# Reshaping an antibody against a DUF721 protein

The surface this antibody Fv covers is mostly helical, with a short connecting loop, and it mixes lysines and arginines with polar and greasy side chains. It belongs to a DUF721 domain-containing protein from a Planctomycetaceae bacterium.

Target sequence: MSLKSLFQIITGQAKLKRLAENLAHACSSVVWQKVESRIDTMTHSQARGYVRVKAGRTVRLILSDTLRRNLIPPRHQTKVLELTMDAIVEQALLKYRGQQPQTLGLQRAA

Starting antibody: VH: QVQLVQSGAEVKKPGSSVKVSCKASGYTFTDYFIHWVRQAPGQGLEWMGWIYPSDGGSQYNEKFKGRVTITADKSTSTAYMELSSLRSEDTAVYYCARADEYFDYWGQGTTVTVSS VL: DIQMTQSPSSLSASVGDRVTITCKASQNILDELAWYQQKPGKAPKSLISSASILESGVPSRFSGSGSGTDFTLTISSLQPEDFATYFCQQDYSKTITFGQGTKVEIK

Modelled complex:
């Protein structure tokens, strides 16, 4: 095993997570635009599921282009997809929580 | 394979209730919304409501509010739609559908006929 | 509620014809539009999502376009299995609504 290959293995998890976060940020406003009209009437659990299904095609399209450019080793492609979806969902849920009256009241009262 | 299998056809009298089942398989039942859509003879499609099986929460089209109840049983991966105070205009085919960005899988439909 | 208006309500066409069906939303729905095909006695089948994305297993003669309020489904060369009713659907608002349908019949 070359030193380059060993180095890539040691740092691979951090790279995958950072790539996923960057992809999530790139999608953030588009995904929010798709969900914002309906999400305010949902529970947190429903909102999570809703964002996940609404973001799925956008994520797969962006990731497919990245994979086509051979930027991600094949063995990591499923993991990057999972991490990107998780990051998009969490970013949208931050906006969702910031719009909830209880969350806004607690922030100001604290 | 994702599959939604609905209960069989029903003939009902006005004023009664009907409960249609939708058994899901081939995916994680709690990860997706299940919607109910009906189609009267020769008519278009009409959305009735959804359920999120993970928490059992539901939302209904205002047209049916007060008459429709949508539930789910996580242990059997089955969604249910109950419509009460049936009228002749409720005669339709009732579908369940799994929601992705769109309704990617549909049940086969359950014909409900309301007649005196 | 967002009203979805399809045109035409029905049409007659021959095998090999180019068919165009339009769907107009009463307000901006971004690209949150799907197209379905339904044959008599069958559940609807998904053809197109997000206005223009062809679903897996759908023949390439089907295409969708549009955004905002005006959307089009095109069948470039009609085949015998394409005689059916087609519906558009918006999934942008809290209440999901469908177009009234377009029946494509044999001429």
């Amino acid at each position: 095993m070359s030193l380059k290959s060993l180095f890539q293995i040691i740092t691979g998890q951090a790279k995958l997570k950072r790539l996923a976060e960057n992809l999530a940020h790139a999608c953030s406003s588009v995904v929010w635009q798709k969900v914002e009209s309906r999400i305010d009437t949902m529970t947190h659990s429903q909102a999570r599921g809703y964002v996940r299904v609404k973001a799925g095609r956008t994520v797969r399209l962006i990731l497919s282009d990245t994979l086509r450019r051979n930027l991600i080793p094949p063995r990591h492609q499923t993991k990057v997809l999972e991490l990107t979806m998780d990051a998009i969902v969490e970013q949208a849920l931050l906006k969702y929580r910031g719009q909830q009256p209880q969350t806004l009241g607690l922030q100001r009262a604290a | 394979q994702v599959q939604l299998v609905q209960s069989g056809a029903e003939v009902k009298k006005p004023g009664s209730s009907v409960k249609v089942s939708c058994k899901a398989s081939g995916y994680t039942f709690t990860d997706y919304f299940i919607h109910w859509v009906r189609q009267a003879p020769g008519q278009g499609l009409e959305w009735m409501g959804w359920i999120y099986p993970s928490d059992g929460g539901s939302q209904y089209n205002e047209k049916f509010k007060g008459r429709v109840t949508i539930t789910a049983d996580k242990s059997t991966s089955t969604a249910y739609m109950e419509l009460s105070s049936l009228r002749s205009e409720d005669t339709a085919v009732y579908y369940c559908a799994r929601a992705d960005e769109y309704f990617d899988y549909w049940g086969q439909g359950t014909t409900v006929t309301v007649s005196s | 509620d967002i009203q979805m208006t399809q045109s035409p309500s029905s049409l007659s066409a021959s095998v090999g014809d180019r068919v165009t069906i339009t769907c107009k939303a009463s307000q901006n729905i971004l690209d949150e539009l799907a197209w379905y095909q339904q044959k008599p006695g069958k559940a609807p089948k998904s053809l197109i999502s997000s206005a223009s994305i062809l679903e897996s297993g759908v023949p390439s003669r089907f295409s969708g376009s549009g955004s905002g309020t005006d959307f089009t489904l095109t069948i470039s060369s009609l085949q015998p299995e394409d005689f059916a009713t087609y519906f558009c659907q918006q999934d942008y608002s809290k209440t999901i609504t469908f177009g009234q349908g377009t029946k494509v019949e044999i001429k």

Every structure and outcome here is a computed prediction about the interface, and none is measured. H: and L: mark the antibody's heavy and light chains, each numbered sequentially, and residues without a prefix are the target's. Each trial alters the current lead, initially the starting antibody, and is compared with it.

## Trial 1: H:Y32K + H:Y52N + L:S93L

H:Y32 rests on V53, H:Y52 lies against S45, Q46 and G49, and the backbone of L:S93 hydrogen-bonds to R38. What follows from swapping in lysine, asparagine and leucine?

Predicted affinity falls sharply, and the changes are dropped. The variant cannot be placed reliably on the target. Losing two packed rings is a plausible cause, though no single change can be blamed.

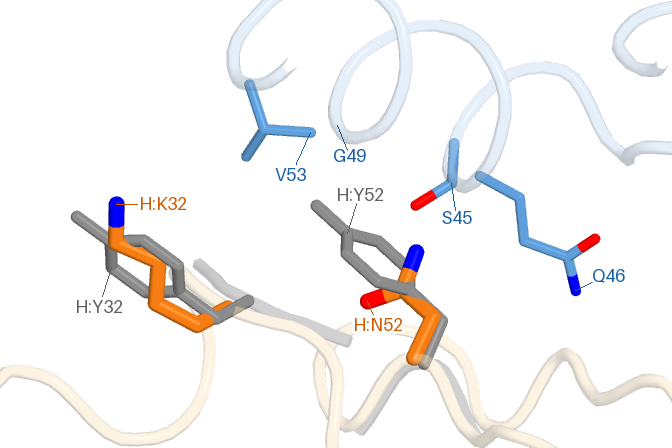
H:Y52N and H:Y32K, overlaid on the earlier pose near S45, Q46, G49 and V53, with old side chains gray, new ones orange and target residues blue. Here and below, any dashes link polar atoms that lie close in one sampled model; the text goes by what most predictions agree on, which may be fewer bonds.

## Trial 2: H:W50R + H:S54T + L:I53V

H:W50 presses on M42 and Q46, H:S54 grazes S45, and L:I53 leans on R57. How do arginine, threonine and valine compare?

The variant is a much poorer predicted binder and is set aside. No dependable pose emerges. Arginine may be the main problem, replacing a broad ring with positive charge on an already basic surface, but it is not tested alone.

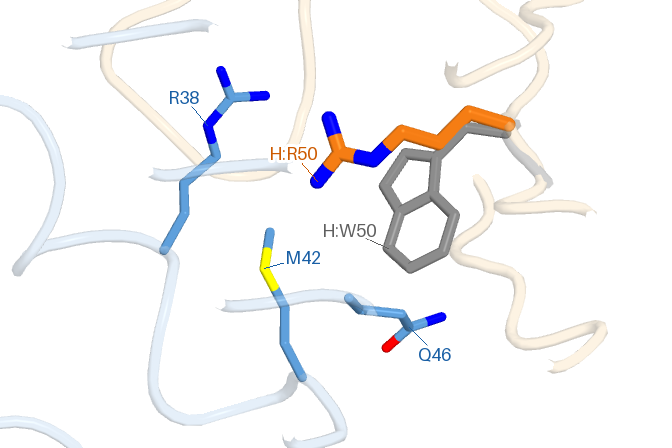
H:W50R beside R38, M42 and Q46.

## Trial 3: H:F33Y

H:F33, in CDR-H1, sits against M42, Q46 and Y50. What does adding a hydroxyl do?

It is predicted to be very harmful, so phenylalanine stays. The model finds no convincing complex. Perhaps the site is too snug for the extra oxygen, or offers it no hydrogen-bond partner.

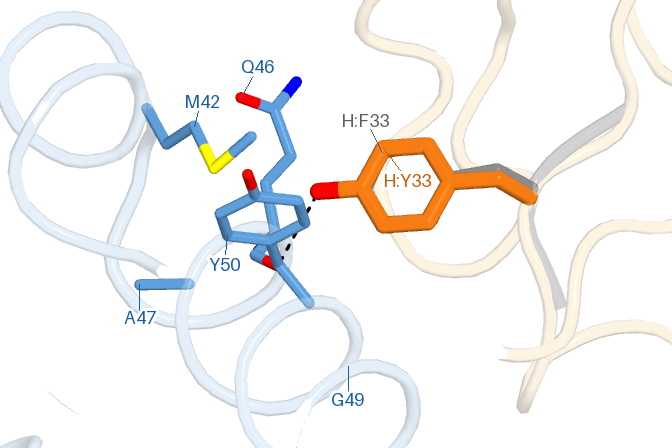
H:F33Y among M42, Q46, G49 and Y50.

## Trial 4: H:Y52L + H:G57K + L:K94Q

H:Y52 covers S45, Q46 and G49, and H:G57 just brushes Q46. L:K94 lies along R38 and T41 and forms a salt bridge with D40. How does the antibody fare with leucine, lysine and glutamine here?

This is a large predicted loss, and the current lead stands. With the pose uncertain, the missing ring, the crowded glycine site and the lost charge pair all remain suspects.

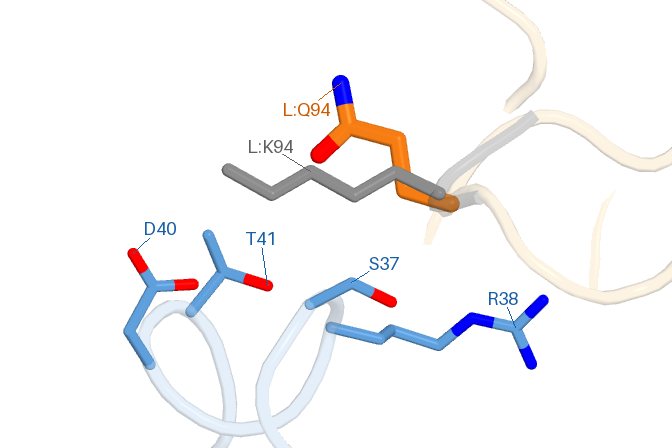
L:K94Q, overlaid on the earlier pose near S37, R38, D40 and T41.

## Trial 5: H:Y102R

H:Y102, in CDR-H3, makes only glancing contact with R57. What happens with an arginine there?

Predicted affinity rises, and this variant becomes the current lead. The arginine finds no lasting partner on the target, and L:K94 loses its packing on T41. The contacts do not explain the gain.

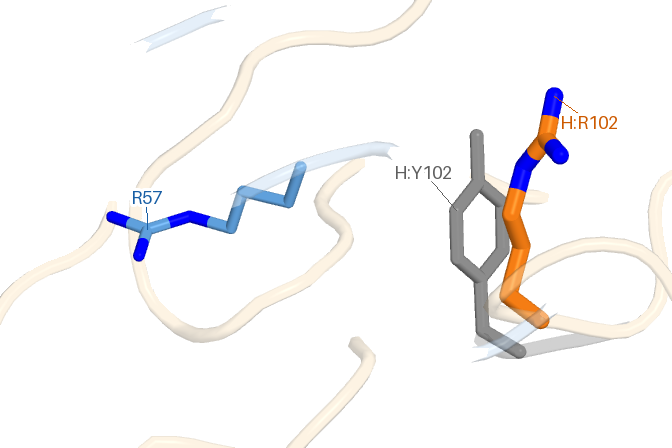
H:Y102R near R57.

## Trial 6: L:S50Y

L:S50, in CDR-L2, lies against R57 and hydrogen-bonds to it through its own backbone. How does a tyrosine do in its place?

The antibody is predicted to bind far worse, and serine is retained. No trustworthy pose is found. The bulky ring may not fit among its present neighbours.

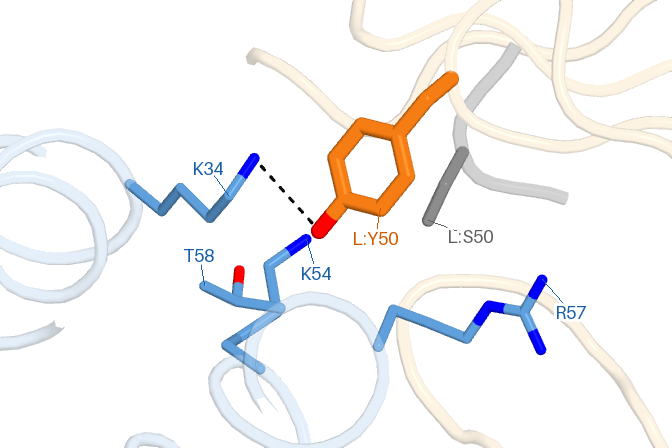
L:S50Y near K34, K54, R57 and T58.

## Trial 7: L:I53Y

L:I53, in the same loop, rests on R57. What comes of making it a tyrosine?

The change is predicted to be helpful and is carried forward. The ring keeps the contact with R57 and also reaches L61, so it probably covers more nonpolar surface than isoleucine can.

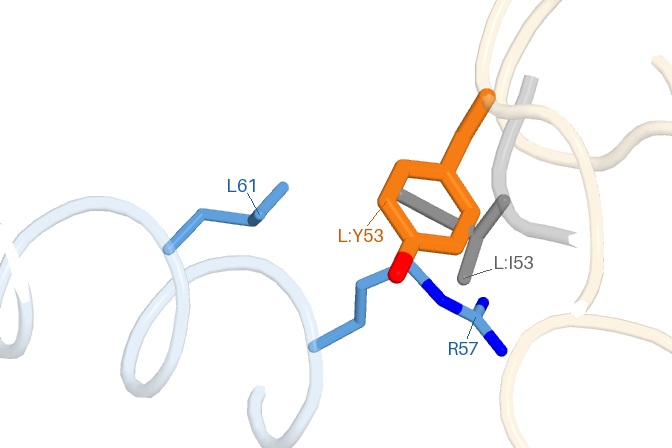
L:I53Y against R57 and L61.

## Trial 8: L:S50Y

With L:Y53 in place, L:S50 only skims K34. What does tyrosine do in this setting?

Predicted affinity falls steeply, so the change is left out. The ring does settle against R57, but an added contact need not improve the whole interface. The contacts leave the loss unexplained.

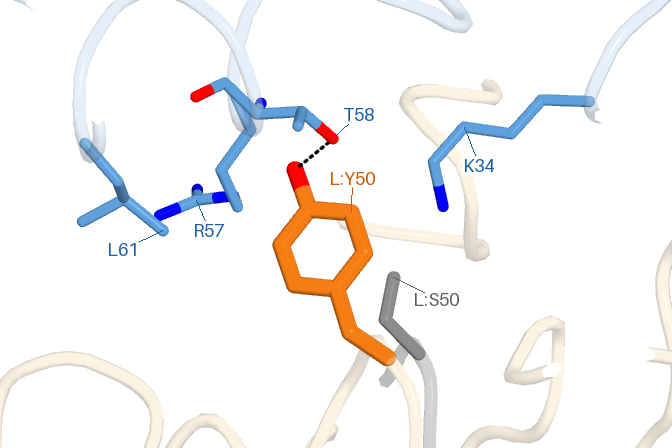
L:S50Y near K34, R57, T58 and L61.

## Trial 9: H:S54Y + H:A99E + H:D100Y

H:S54 and H:A99 are in faint contact with S45 and V53 respectively, while H:D100 rests on V53. What do two tyrosines and a glutamate bring?

Together they make a better predicted binder, which takes over as the current lead. H:Y54 packs against S45, H:E99 forms a salt bridge with R38, and H:Y100 lies on V53. Nearby, H:D55 gains a hydrogen bond to S45, and the backbone of H:E101 bonds to V53 and K54.

The new charge pair and a ring better suited to valine plausibly outweigh two lost links, L:D31 to K34 and L:S93 to R38. The credit belongs to the group.

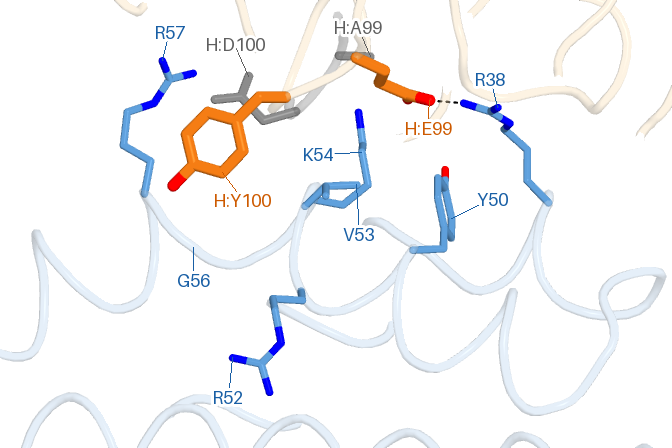
H:D100Y and H:A99E near R38, V53, K54 and R57.

## Trial 10: H:R102F + L:E32N + L:S50Y

H:R102 now sits close to the like-charged R57. L:E32 forms salt bridges with K34 and K54, and L:S50 grazes K34 and R57. How do phenylalanine, asparagine and tyrosine work together?

They give a predicted gain, and all three are kept. L:Y50 packs on K34 and T58 and hydrogen-bonds to the backbone of K54, while H:F102 and L:N32 touch the target only lightly. H:E99 picks up a salt bridge with K54, H:Y100 and H:E101 reach G56, and L:Y53 leaves R57 and L61.

Since L:S50Y alone is a predicted loss in both earlier settings, its value seems to depend on its surroundings. The shorter L:N32 may make room for it, and removing H:R102 may ease repulsion, but neither idea is tested separately.

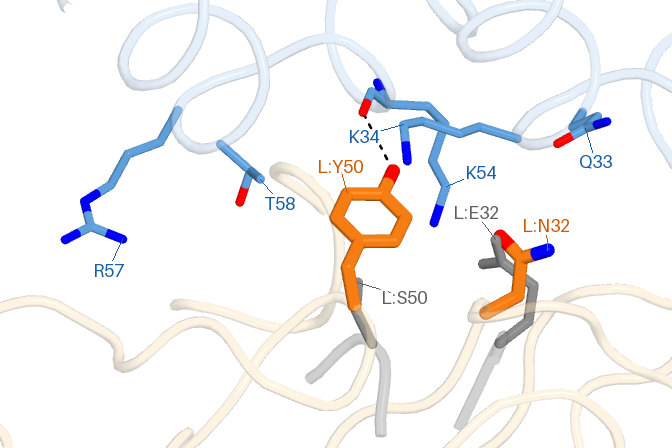
L:S50Y and L:E32N near Q33, K34, K54 and T58.

## Trial 11: L:D91Q

L:D91, in CDR-L3, forms a salt bridge with K54. What is the effect of a neutral glutamine?

It is predicted to be harmless but no real advance, so aspartate remains. Glutamine only brushes R38 and K54. Other contacts may compensate: H:E99 packs against K54, and H:E101 gains a salt bridge with K34.

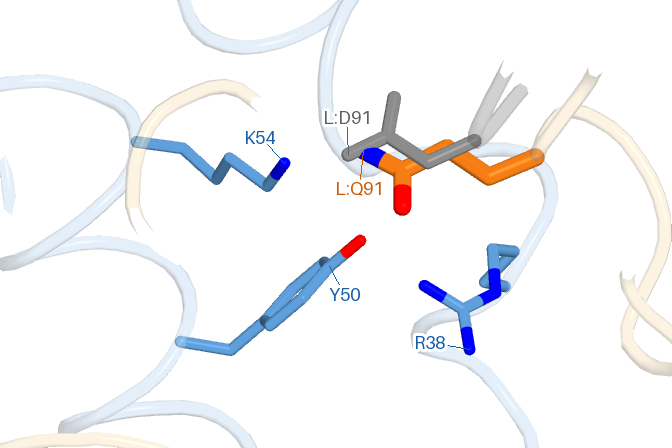
L:D91Q near R38, Y50 and K54.

## Trial 12: H:D55T

H:D55, in CDR-H2, hydrogen-bonds to T43, S45 and Q46 and also lies against Q46. How does threonine handle this position?

The result is a far poorer predicted binder, which is discarded. Threonine hardly reaches S45 and Q46, and H:F33, H:Y52 and H:Y54 each lose a contact there. A single hydroxyl probably cannot replace a carboxylate that accepts several hydrogen bonds and steadies the rings around it.

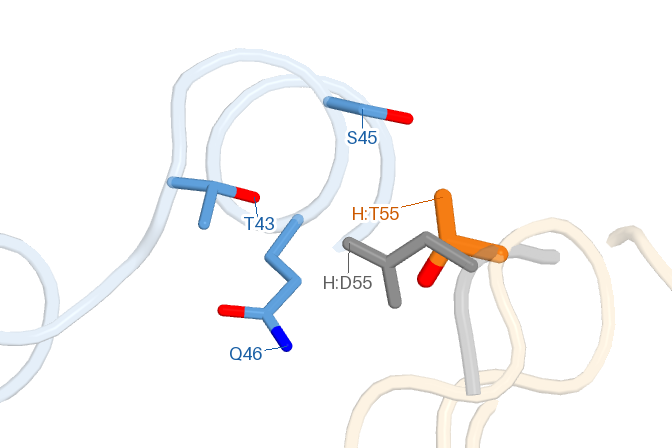
H:D55T beside T43, S45 and Q46.

## Trial 13: H:E101L

H:E101 bonds to V53 and K54 through its backbone and lies along G56, R57 and T58. Its side chain hydrogen-bonds to T58 and to the backbone of R57 and T58. What changes with leucine?

Predicted affinity drops a long way, and glutamate is kept. Leucine preserves the bonds to V53 and K54 and packs on K54 and R57, but the side-chain hydrogen bonds vanish and H:Y100 loses contacts too. The site apparently needs a polar tip that can pair with the target's backbone.

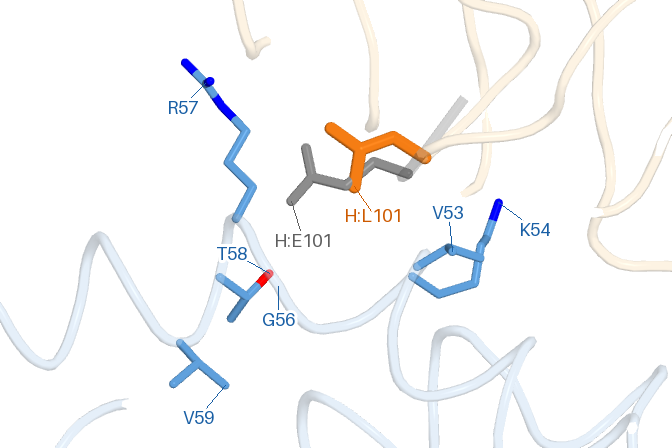
H:E101L near V53, K54, G56, R57 and T58.

## Trial 14: H:F33T

H:F33 now contacts G49 as well as M42, Q46 and Y50. What does a small, polar threonine do here?

The predicted loss is large, and the current lead is unchanged. No credible pose results, possibly because threonine leaves much of the ring's space empty.

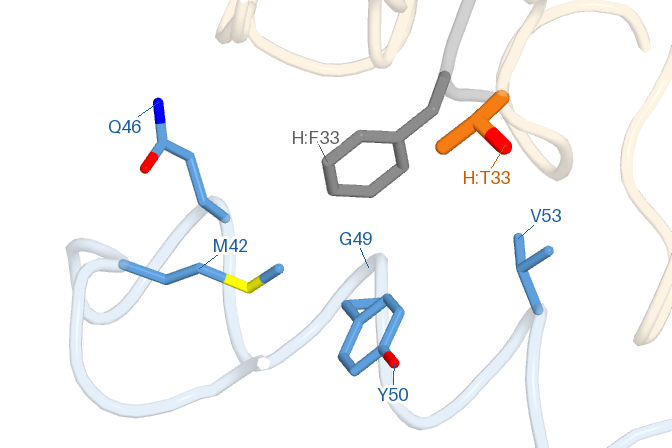
H:F33T among M42, Q46, G49 and Y50.

## Trial 15: H:F33L

And what if leucine takes the place of H:F33 against those same residues?

This variant is predicted to bind much worse and is not adopted. Its placement is again uncertain. Taken with tyrosine and threonine, this suggests that the site needs the size and flatness of an unmodified phenyl ring, beyond greasiness alone.

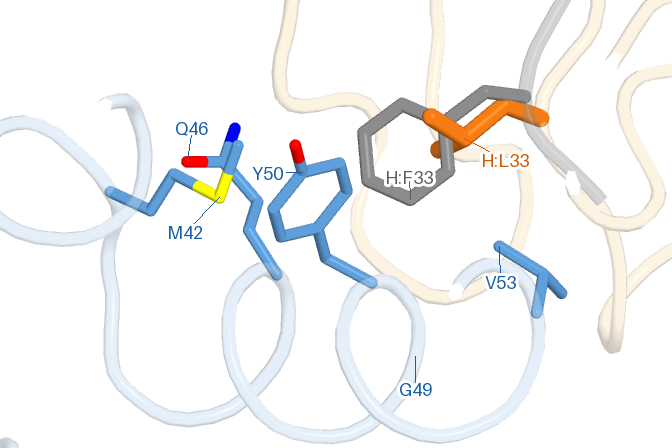
H:F33L among M42, Q46, G49 and Y50.

## The resulting design

The best design comes from trial 10 and carries H:S54Y + H:A99E + H:D100Y + H:Y102F + L:E32N + L:S50Y + L:I53Y. It is predicted to bind far better than the start, with a confidently modelled interface.

Final antibody: VH: QVQLVQSGAEVKKPGSSVKVSCKASGYTFTDYFIHWVRQAPGQGLEWMGWIYPYDGGSQYNEKFKGRVTITADKSTSTAYMELSSLRSEDTAVYYCAREYEFFDYWGQGTTVTVSS VL: DIQMTQSPSSLSASVGDRVTITCKASQNILDNLAWYQQKPGKAPKSLISYASYLESGVPSRFSGSGSGTDFTLTISSLQPEDFATYFCQQDYSKTITFGQGTKVEIK

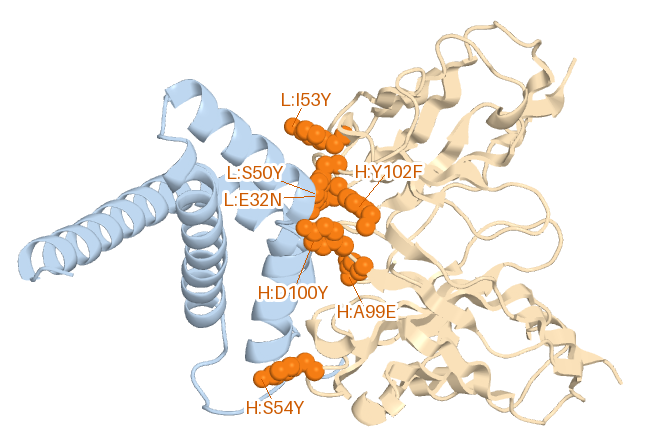
The final complex, with the target pale blue, the antibody pale orange and the side chains that differ from the start as orange spheres.

## What does this target want from a binder?

The predictions favor rings over M42 and the stretch from S45 to V53. Phenylalanine at H:33 has the clearest support. H:W50 and H:Y52 also look worth keeping, and H:Y54 and H:Y100 extend the cover, though these are tested only in groups. Tyrosine is also favored at L:53, where it ends up against T58 and I62.

They favor carboxylates that make several hydrogen bonds: H:D55 at T43, S45 and Q46, and H:E101 at R57 and T58. H:E99 pairs with R38 and K54 and L:K94 with D40, but not every salt bridge is needed, since L:D91 can become glutamine with little predicted effect.

They argue against tyrosine, threonine or leucine at H:33, against threonine at H:55 and leucine at H:101, and against adding L:Y50 without the changes that accompany it in the final design.